# Reading the interface between a minibinder and PyrR

The surface this binder covers on PyrR, the bacterial pyr operon regulator and uracil phosphoribosyltransferase, has three parts: a helix face mixing charged and nonpolar side chains, a neighboring strand, and adjacent loops. A 63-residue minibinder meets it mainly through four strands. All structures and outcomes here are computed predictions, and none comes from an assay.

Target sequence: MTTHNVPAMLEDMAQQLKQRCAKQVPLMIGIHTGGVWVAEQLHKMLELPQPLGSLNISFYRDDFTQIGMHPQVNPSHIPYSVENQSIILVDDVLYTGRTIRAAINEIFDYGRPAAIHLAVLVDRGGRELPIQADVVGKQMQPGPGEQIKLSGPAPLELSTV

Starting binder: IKVEYVDYSVEEVRKLLEKVEKYGKDLGLKKSALDGNLLIKLYKDGSNEIIRIKDFDSSDLNQ

Computed backbone of the complex, before any changes:
Amino acid sequence: MTTHNVPAMLEDMAQQLKQRCAKQVPLMIGIHTGGVWVAEQLHKMLELPQPLGSLNISFYRDDFTQIGMHPQVNPSHIPYSVENQSIILVDDVLYTGRTIRAAINEIFDYGRPAAIHLAVLVDRGGRELPIQADVVGKQMQPGPGEQIKLSGPAPLELSTV
Amino acid sequence: IKVEYVDYSVEEVRKLLEKVEKYGKDLGLKKSALDGNLLIKLYKDGSNEIIRIKDFDSSDLNQ
Repeated sequence: MTTHNVPAMLEDMAQQLKQRCAKQVPLMIGIHTGGVWVAEQLHKMLELPQPLGSLNISFYRDDFTQIGMHPQVNPSHIPYSVENQSIILVDDVLYTGRTIRAAINEIFDYGRPAAIHLAVLVDRGGRELPIQADVVGKQMQPGPGEQIKLSGPAPLELSTV
Repeated sequence: IKVEYVDYSVEEVRKLLEKVEKYGKDLGLKKSALDGNLLIKLYKDGSNEIIRIKDFDSSDLNQ
């Protein structure tokens, strides 16, 4: 088991986001559940004036009835207009890109943002869609049999087992 | 990620895809995918562009 310095990773991510969003105060949207945990930390560090938004992407499975029986489903919540706004979209792990593709499409149903900055705590590779994060906490490729685990919300800990 | 929104007909989408195929590499395009209503472009410098096509699905090109 390997542990990582998540506070340092988040501080670096926050600095990069400050530079990318210097022209316009951004909105922030986290993807449930780990992405919301990461977004909560970044939102605080950036001192953003608007409340944190959230998206639930877990409903994009073929067998919807199995998903609908889990009490852990967290509804999407976007308490502001996204129109012409700069958005920081946050997830914990970027893998195939399919979750990000779904999240971006969900945002487009709310309105037409001016920009979307993708920030992920971990980029693990393995893309099926040509999506790249703008800000990455750490690049890692788990070896055979290794899993990436994020636990939280407090403390926010990243490990490989 | 740069975002764009277009209200294109199926034929206009076909023309867009032809331009991507013919000229994309010269403009720095590394990879692209049309997935449902999104054209996703990844450039060699690591930047993304995503085009949302109104009222469109990639299956519309099968006609």

On the target, the helix presents R101, I104, N105, F108 and D109, the strand supplies I116 and L118, and the loops contribute R112, the stretch from L129 to Q132, and D134. Each candidate makes one change to the binder and is compared with the current lead, the best design up to that point.

## L38->F

The binder's L38, on its third strand, rests against R101 and F108 of the target helix. With L38->F, predicted binding suffers badly, and the starting design remains the current lead.

The ring also reaches target I104 and N105, but the binder shifts and its N37 loses a hydrogen bond to target R101. The extra bulk probably pushes neighbors out of place, so touching more residues need not mean fitting better.

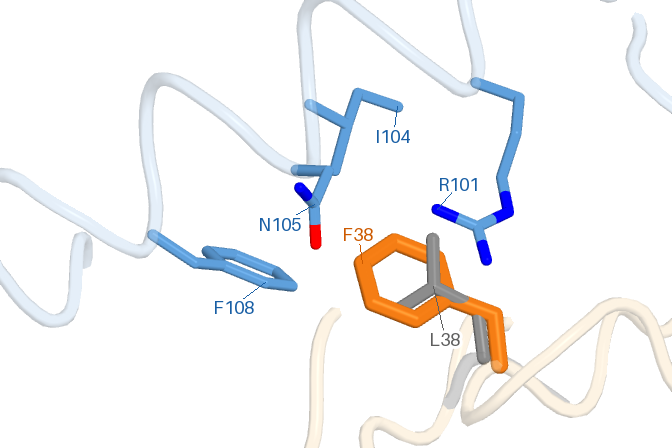
L38->F beside R101, I104, N105 and F108, with the old side chain gray, the new one orange and the target's residues blue. Only one of the repeated predictions is pictured each time, with dashes for its possible hydrogen bonds; the discussion ignores those that don't recur across predictions.

## N48->D

On the fourth strand, binder N48 hydrogen-bonds to the backbone of target P130 and Q132 and lies against I131. The binder with N48->D is predicted to underperform the current lead by a wide margin, and is dropped.

No reliable bound arrangement emerges. Asparagine can donate hydrogen bonds to backbone carbonyls, whereas charged aspartate only accepts them, which likely explains why such a similar shape does not suffice.

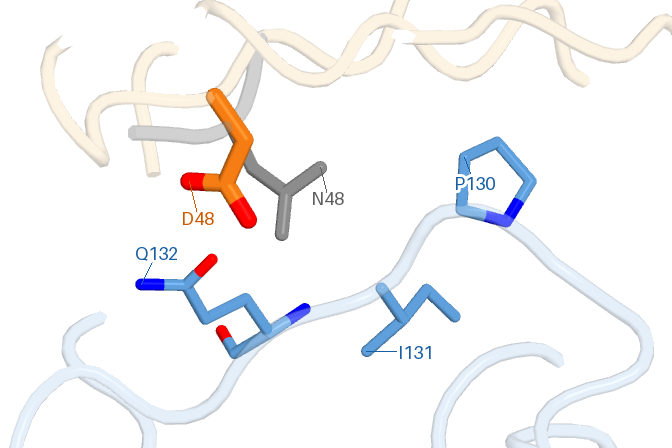
N48->D with target P130, I131 and Q132.

## I50->K

Binder I50, further along that strand, makes a nonpolar contact with target I104. The I50->K form is expected to grip the target far less tightly, so isoleucine stays.

The prediction cannot place this candidate with confidence. Lysine would bring a charge into a greasy patch, where giving up its surrounding water is probably too costly.

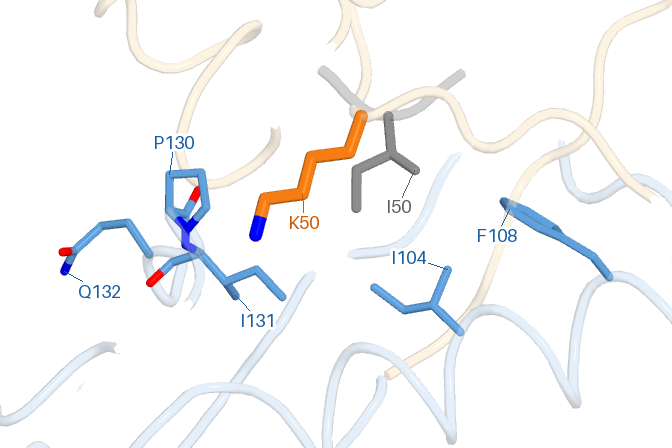
I50->K laid onto the earlier design's pose, with target residues including I104, F108 and I131.

## A33->V

The small A33, on the binder's second strand, sits against target P130. Once A33->V is made, the modelled interaction is strengthened, and this candidate becomes the current lead.

Valine touches the same proline and finds no new partner. Its larger nonpolar side chain may cover the ring more fully, and its branched shape suits a strand, but the contacts alone do not settle the reason.

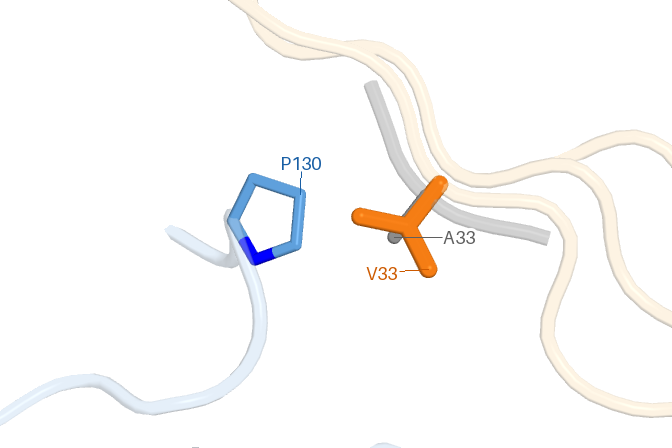
A33->V next to target P130.

## Y5->E

In the current lead, Y5 on the first strand leans on target F108 and R112 and hydrogen-bonds to the backbone of G111. With Y5->E, predicted binding improves, and the change is carried forward alongside V33.

Glutamate keeps the F108 and R112 contacts but gives up the hydrogen bond. Elsewhere, binder V3 gains target A115, binder I40 gains target L129, and binder L38 leaves target F108. A negative charge beside the arginine plausibly helps, though the repacking may also contribute.

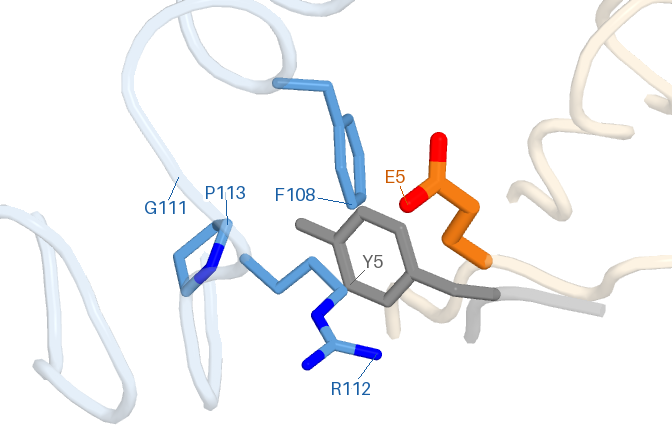
Y5->E among target F108, G111, R112 and P113.

## I40->W

Binder I40, on the third strand, nestles against L129, P130 and I131 of the target loop. The binder with I40->W falls far behind the current lead in predicted binding and is set aside.

Its position on the target becomes uncertain. Tryptophan is hydrophobic too, but its broad, rigid ring is probably too large for a space that isoleucine already fills.

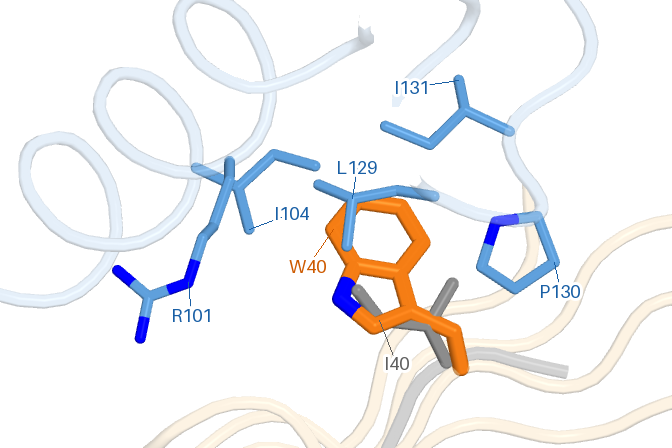
I40->W with target R101, I104, L129, P130 and I131.

## I1->H

The binder's first residue, I1, uses its backbone to hydrogen-bond with target D134 and with the backbone of I116, while also resting on L118. The I1->H form is predicted to hold the target much more weakly and is not kept.

No dependable complex is found. Histidine could in principle make the same backbone bonds, so the likely trouble is a rigid, polar ring in nonpolar surroundings.

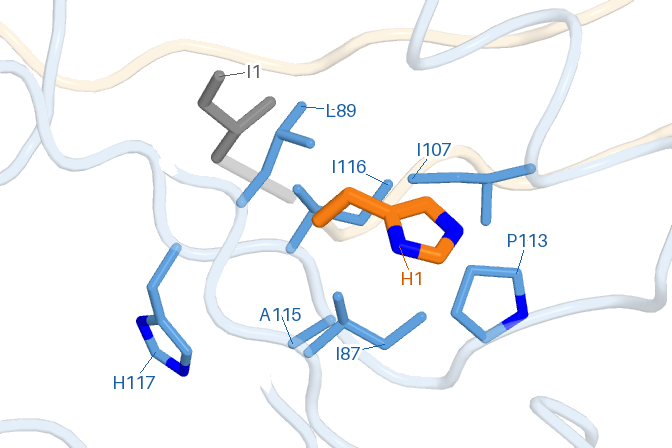
I1->H laid onto the earlier design's pose, near target residues including I107, A115, I116 and H117.

## L38->D

By now, binder L38 packs only against target R101. Once L38->D is made, the predicted interaction is severely undermined, and leucine is retained.

Aspartate might seem a natural partner for arginine, yet the candidate has no trustworthy bound pose. Together with the phenylalanine result, this suggests that the position needs a moderately sized nonpolar side chain.

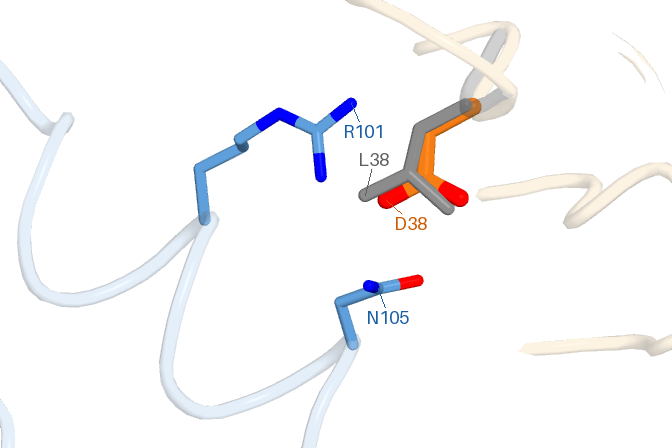
L38->D laid onto the earlier design's pose, beside target R101 and N105.

## K19->E

K19 lies on the binder's helix and has no lasting contact with the target. With K19->E, computed binding is essentially unaffected, and the current lead stands.

Glutamate makes no steady contact either. Even a charge reversal seems to matter little this far from the interface.

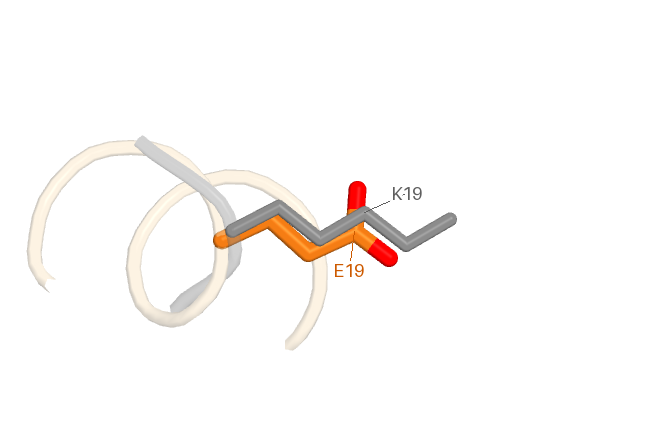
K19->E, with no target residue close enough to be drawn.

## E4->K

Binder E4, on the first strand, only grazes target F108. The binder with E4->K roughly matches the current lead in predicted binding and does not replace it.

Lysine brushes F108 just as lightly. Side chains alternate sides along a strand, so this one, between the packed residues 3 and 5, probably points mostly away from the target.

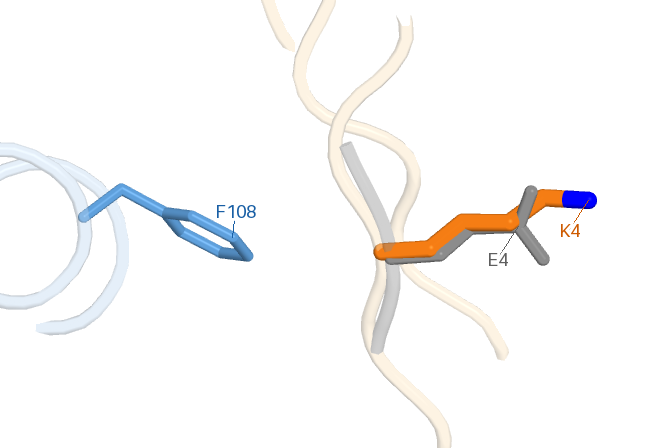
E4->K near target F108.

## I1->R

Binder I1 still lies on target L118, with backbone hydrogen bonds to I116 and D134. The I1->R form is expected to grip far less tightly, and it is discarded.

Although target D134 offers an opposite charge nearby, no convincing pose results. As with histidine, a polar group probably sits poorly among the hydrophobic residues here.

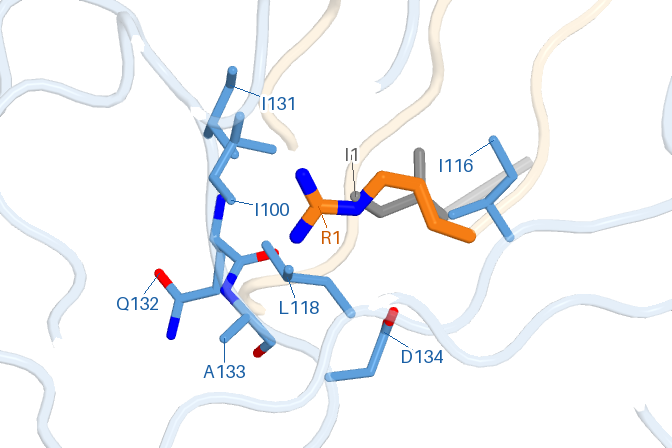
I1->R laid onto the earlier design's pose, with target residues including I116, L118 and D134.

## L42->I

L42, on the binder's third strand, covers part of target P130. Once L42->I is made, the modelled interaction is preserved at about the level of the current lead, which keeps its leucine.

Isoleucine holds on to P130 and adds target Q132, while binder K31 loses touch with P130. Either nonpolar shape appears to serve, with the small gain and loss perhaps cancelling.

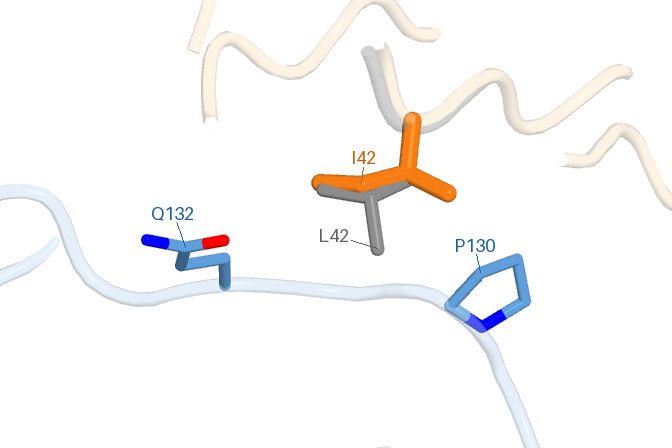
L42->I against target P130 and Q132.

## R52->Q

From the fourth strand, binder R52 hydrogen-bonds to both the side chain and backbone of target N105, lies on F108, and forms a salt bridge with D109. With R52->Q, predicted binding suffers greatly, so arginine stays.

Glutamine retains F108 and a hydrogen bond to N105, but the salt bridge and backbone bond disappear, as does the bond from binder N37 to target R101. Arginine's reach and positive charge both seem to count.

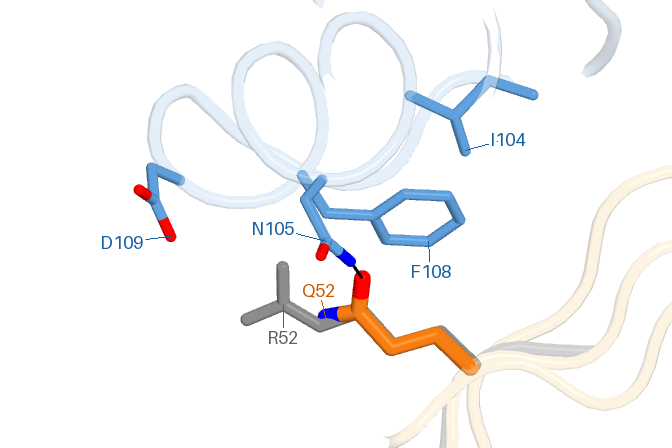
R52->Q with target I104, N105, F108 and D109.

## I1->Y

This change returns to binder I1, with its L118 packing and its backbone bonds to I116 and D134 on the target. The binder with I1->Y is predicted to underperform the current lead heavily and is left behind.

Tyrosine keeps the I116 bond, packs against target I104, I116, L118 and D134, and hydrogen-bonds to the Q132 backbone. However, the backbone bond to D134 is gone. Binder L42 gains target Q132, and binder N48 loses target I131. The stiff ring may fit only by displacing the binder's terminus.

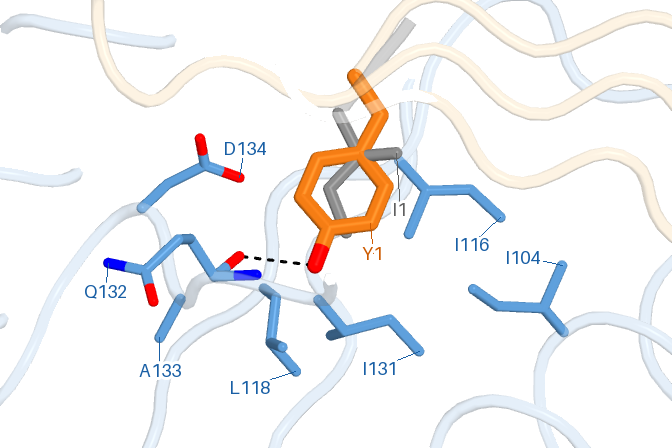
I1->Y among target residues including I104, I116, L118, Q132 and D134.

## I1->M

The residue replaced is again binder I1, resting on target L118 and tied through its backbone to I116 and D134. The I1->M form is predicted to grip more tightly and becomes the current lead, with E5 and V33 retained.

Methionine preserves both backbone bonds and the L118 contact, and adds packing on I116. Binder N48 loses target I131 here too, so that loss alone cannot explain the tyrosine result. A flexible nonpolar chain probably adapts to this site in a way that histidine, arginine and tyrosine cannot.

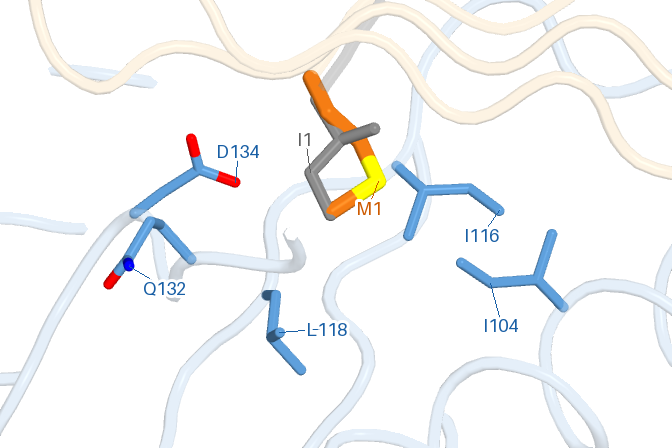
I1->M with target I104, I116, L118, Q132 and D134.

## K54->Q

K54, in a binder loop, holds its positive charge close to the likewise positive target R112. Once K54->Q is made, the computed interaction stays about as strong, and the change is not adopted.

Glutamine removes the like-charge pairing and hydrogen-bonds to R112. That looks favorable, and the contacts do not explain why it brings no benefit. Water may soften both effects.

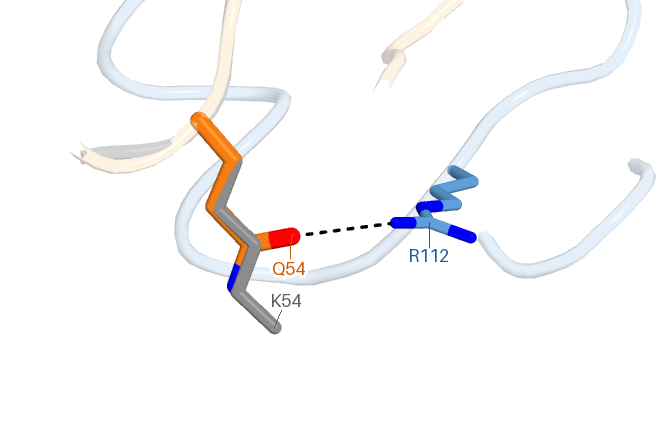
K54->Q beside target R112.

## D35->Q

Binder D35, on the second strand, engages target R101 through a salt bridge and a backbone hydrogen bond, and also touches L129. With D35->Q, predicted binding suffers, and aspartate is kept.

Glutamine maintains the backbone bond and packs on R101 and L129, while binder L38 gains target N105. But the salt bridge is lost, along with binder N37's bond to R101. Neutral packing apparently cannot make up for these polar links.

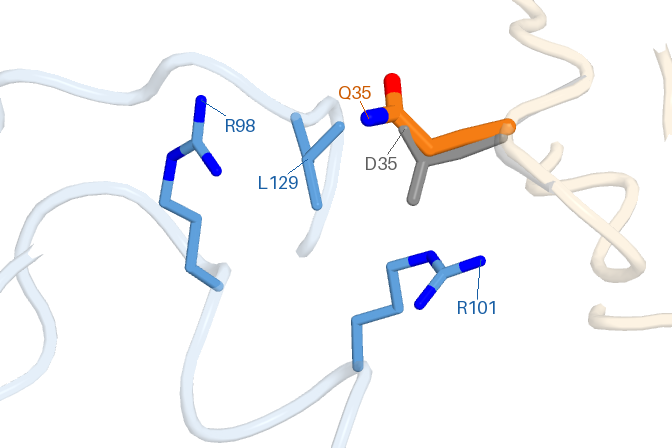
D35->Q with target R98, R101 and L129.

## L42->G

Binder L42 is still in contact with target P130. The binder with L42->G trails the current lead by a large margin in predicted binding and is rejected.

It cannot be placed reliably on the target. Glycine strips away nonpolar cover from the proline and may also loosen the strand. Since isoleucine is tolerated, having a substantial hydrophobic side chain seems to matter more than its exact shape.

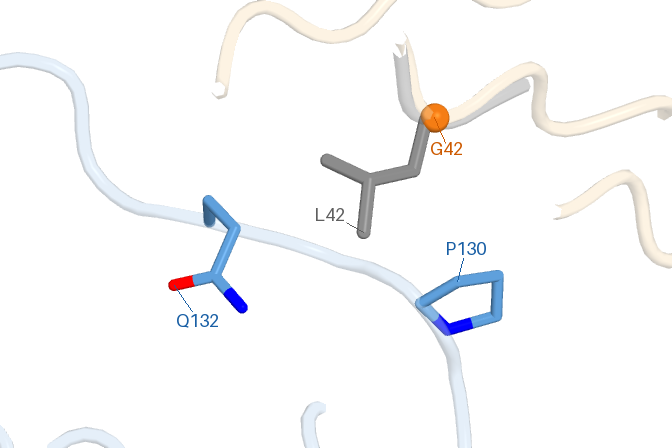
L42->G laid onto the earlier design's pose, near target P130 and Q132.

## The resulting design

The best design overall carries I1->M + Y5->E + A33->V. It is predicted to bind far better than the start, with a confidently modelled interface in which binder E5 also forms a salt bridge to target R112.

Final binder: MKVEEVDYSVEEVRKLLEKVEKYGKDLGLKKSVLDGNLLIKLYKDGSNEIIRIKDFDSSDLNQ

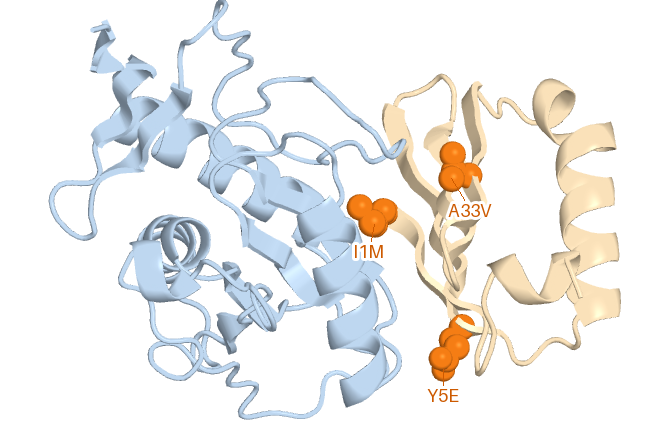
The whole final complex, with the target pale blue, the binder pale orange and the side chains that differ from the start as orange spheres.

## What PyrR wants from a binder

The predictions favor nonpolar side chains of the right size over the target's hydrophobic patches. At binder position 1, methionine does best, packing on target I116 and L118 while preserving backbone bonds to I116 and D134. The target loop around P130 suits valine at binder position 33, isoleucine at 40, and leucine or isoleucine at 42. Binder L38 and I50 supply similar packing against target R101 and I104, respectively.

Around these contacts, the predictions favor specific polar partners: binder D35 for target R101, R52 for target N105 and D109, E5 beside target R112, and N48 for the backbone of target P130 and Q132. Binder N37 is never changed, but its bond to target R101 disappears in several poorer candidates and looks worth protecting.

They disfavor the rings tried at binder positions 1, 38 and 40, the charges tried at 1, 38, 48 and 50, glycine at 42, and neutral glutamine at 35 or 52. The changes at 4, 19 and 54 make little predicted difference. An added contact is no guarantee of improvement here, especially when it costs an existing hydrogen bond or salt bridge.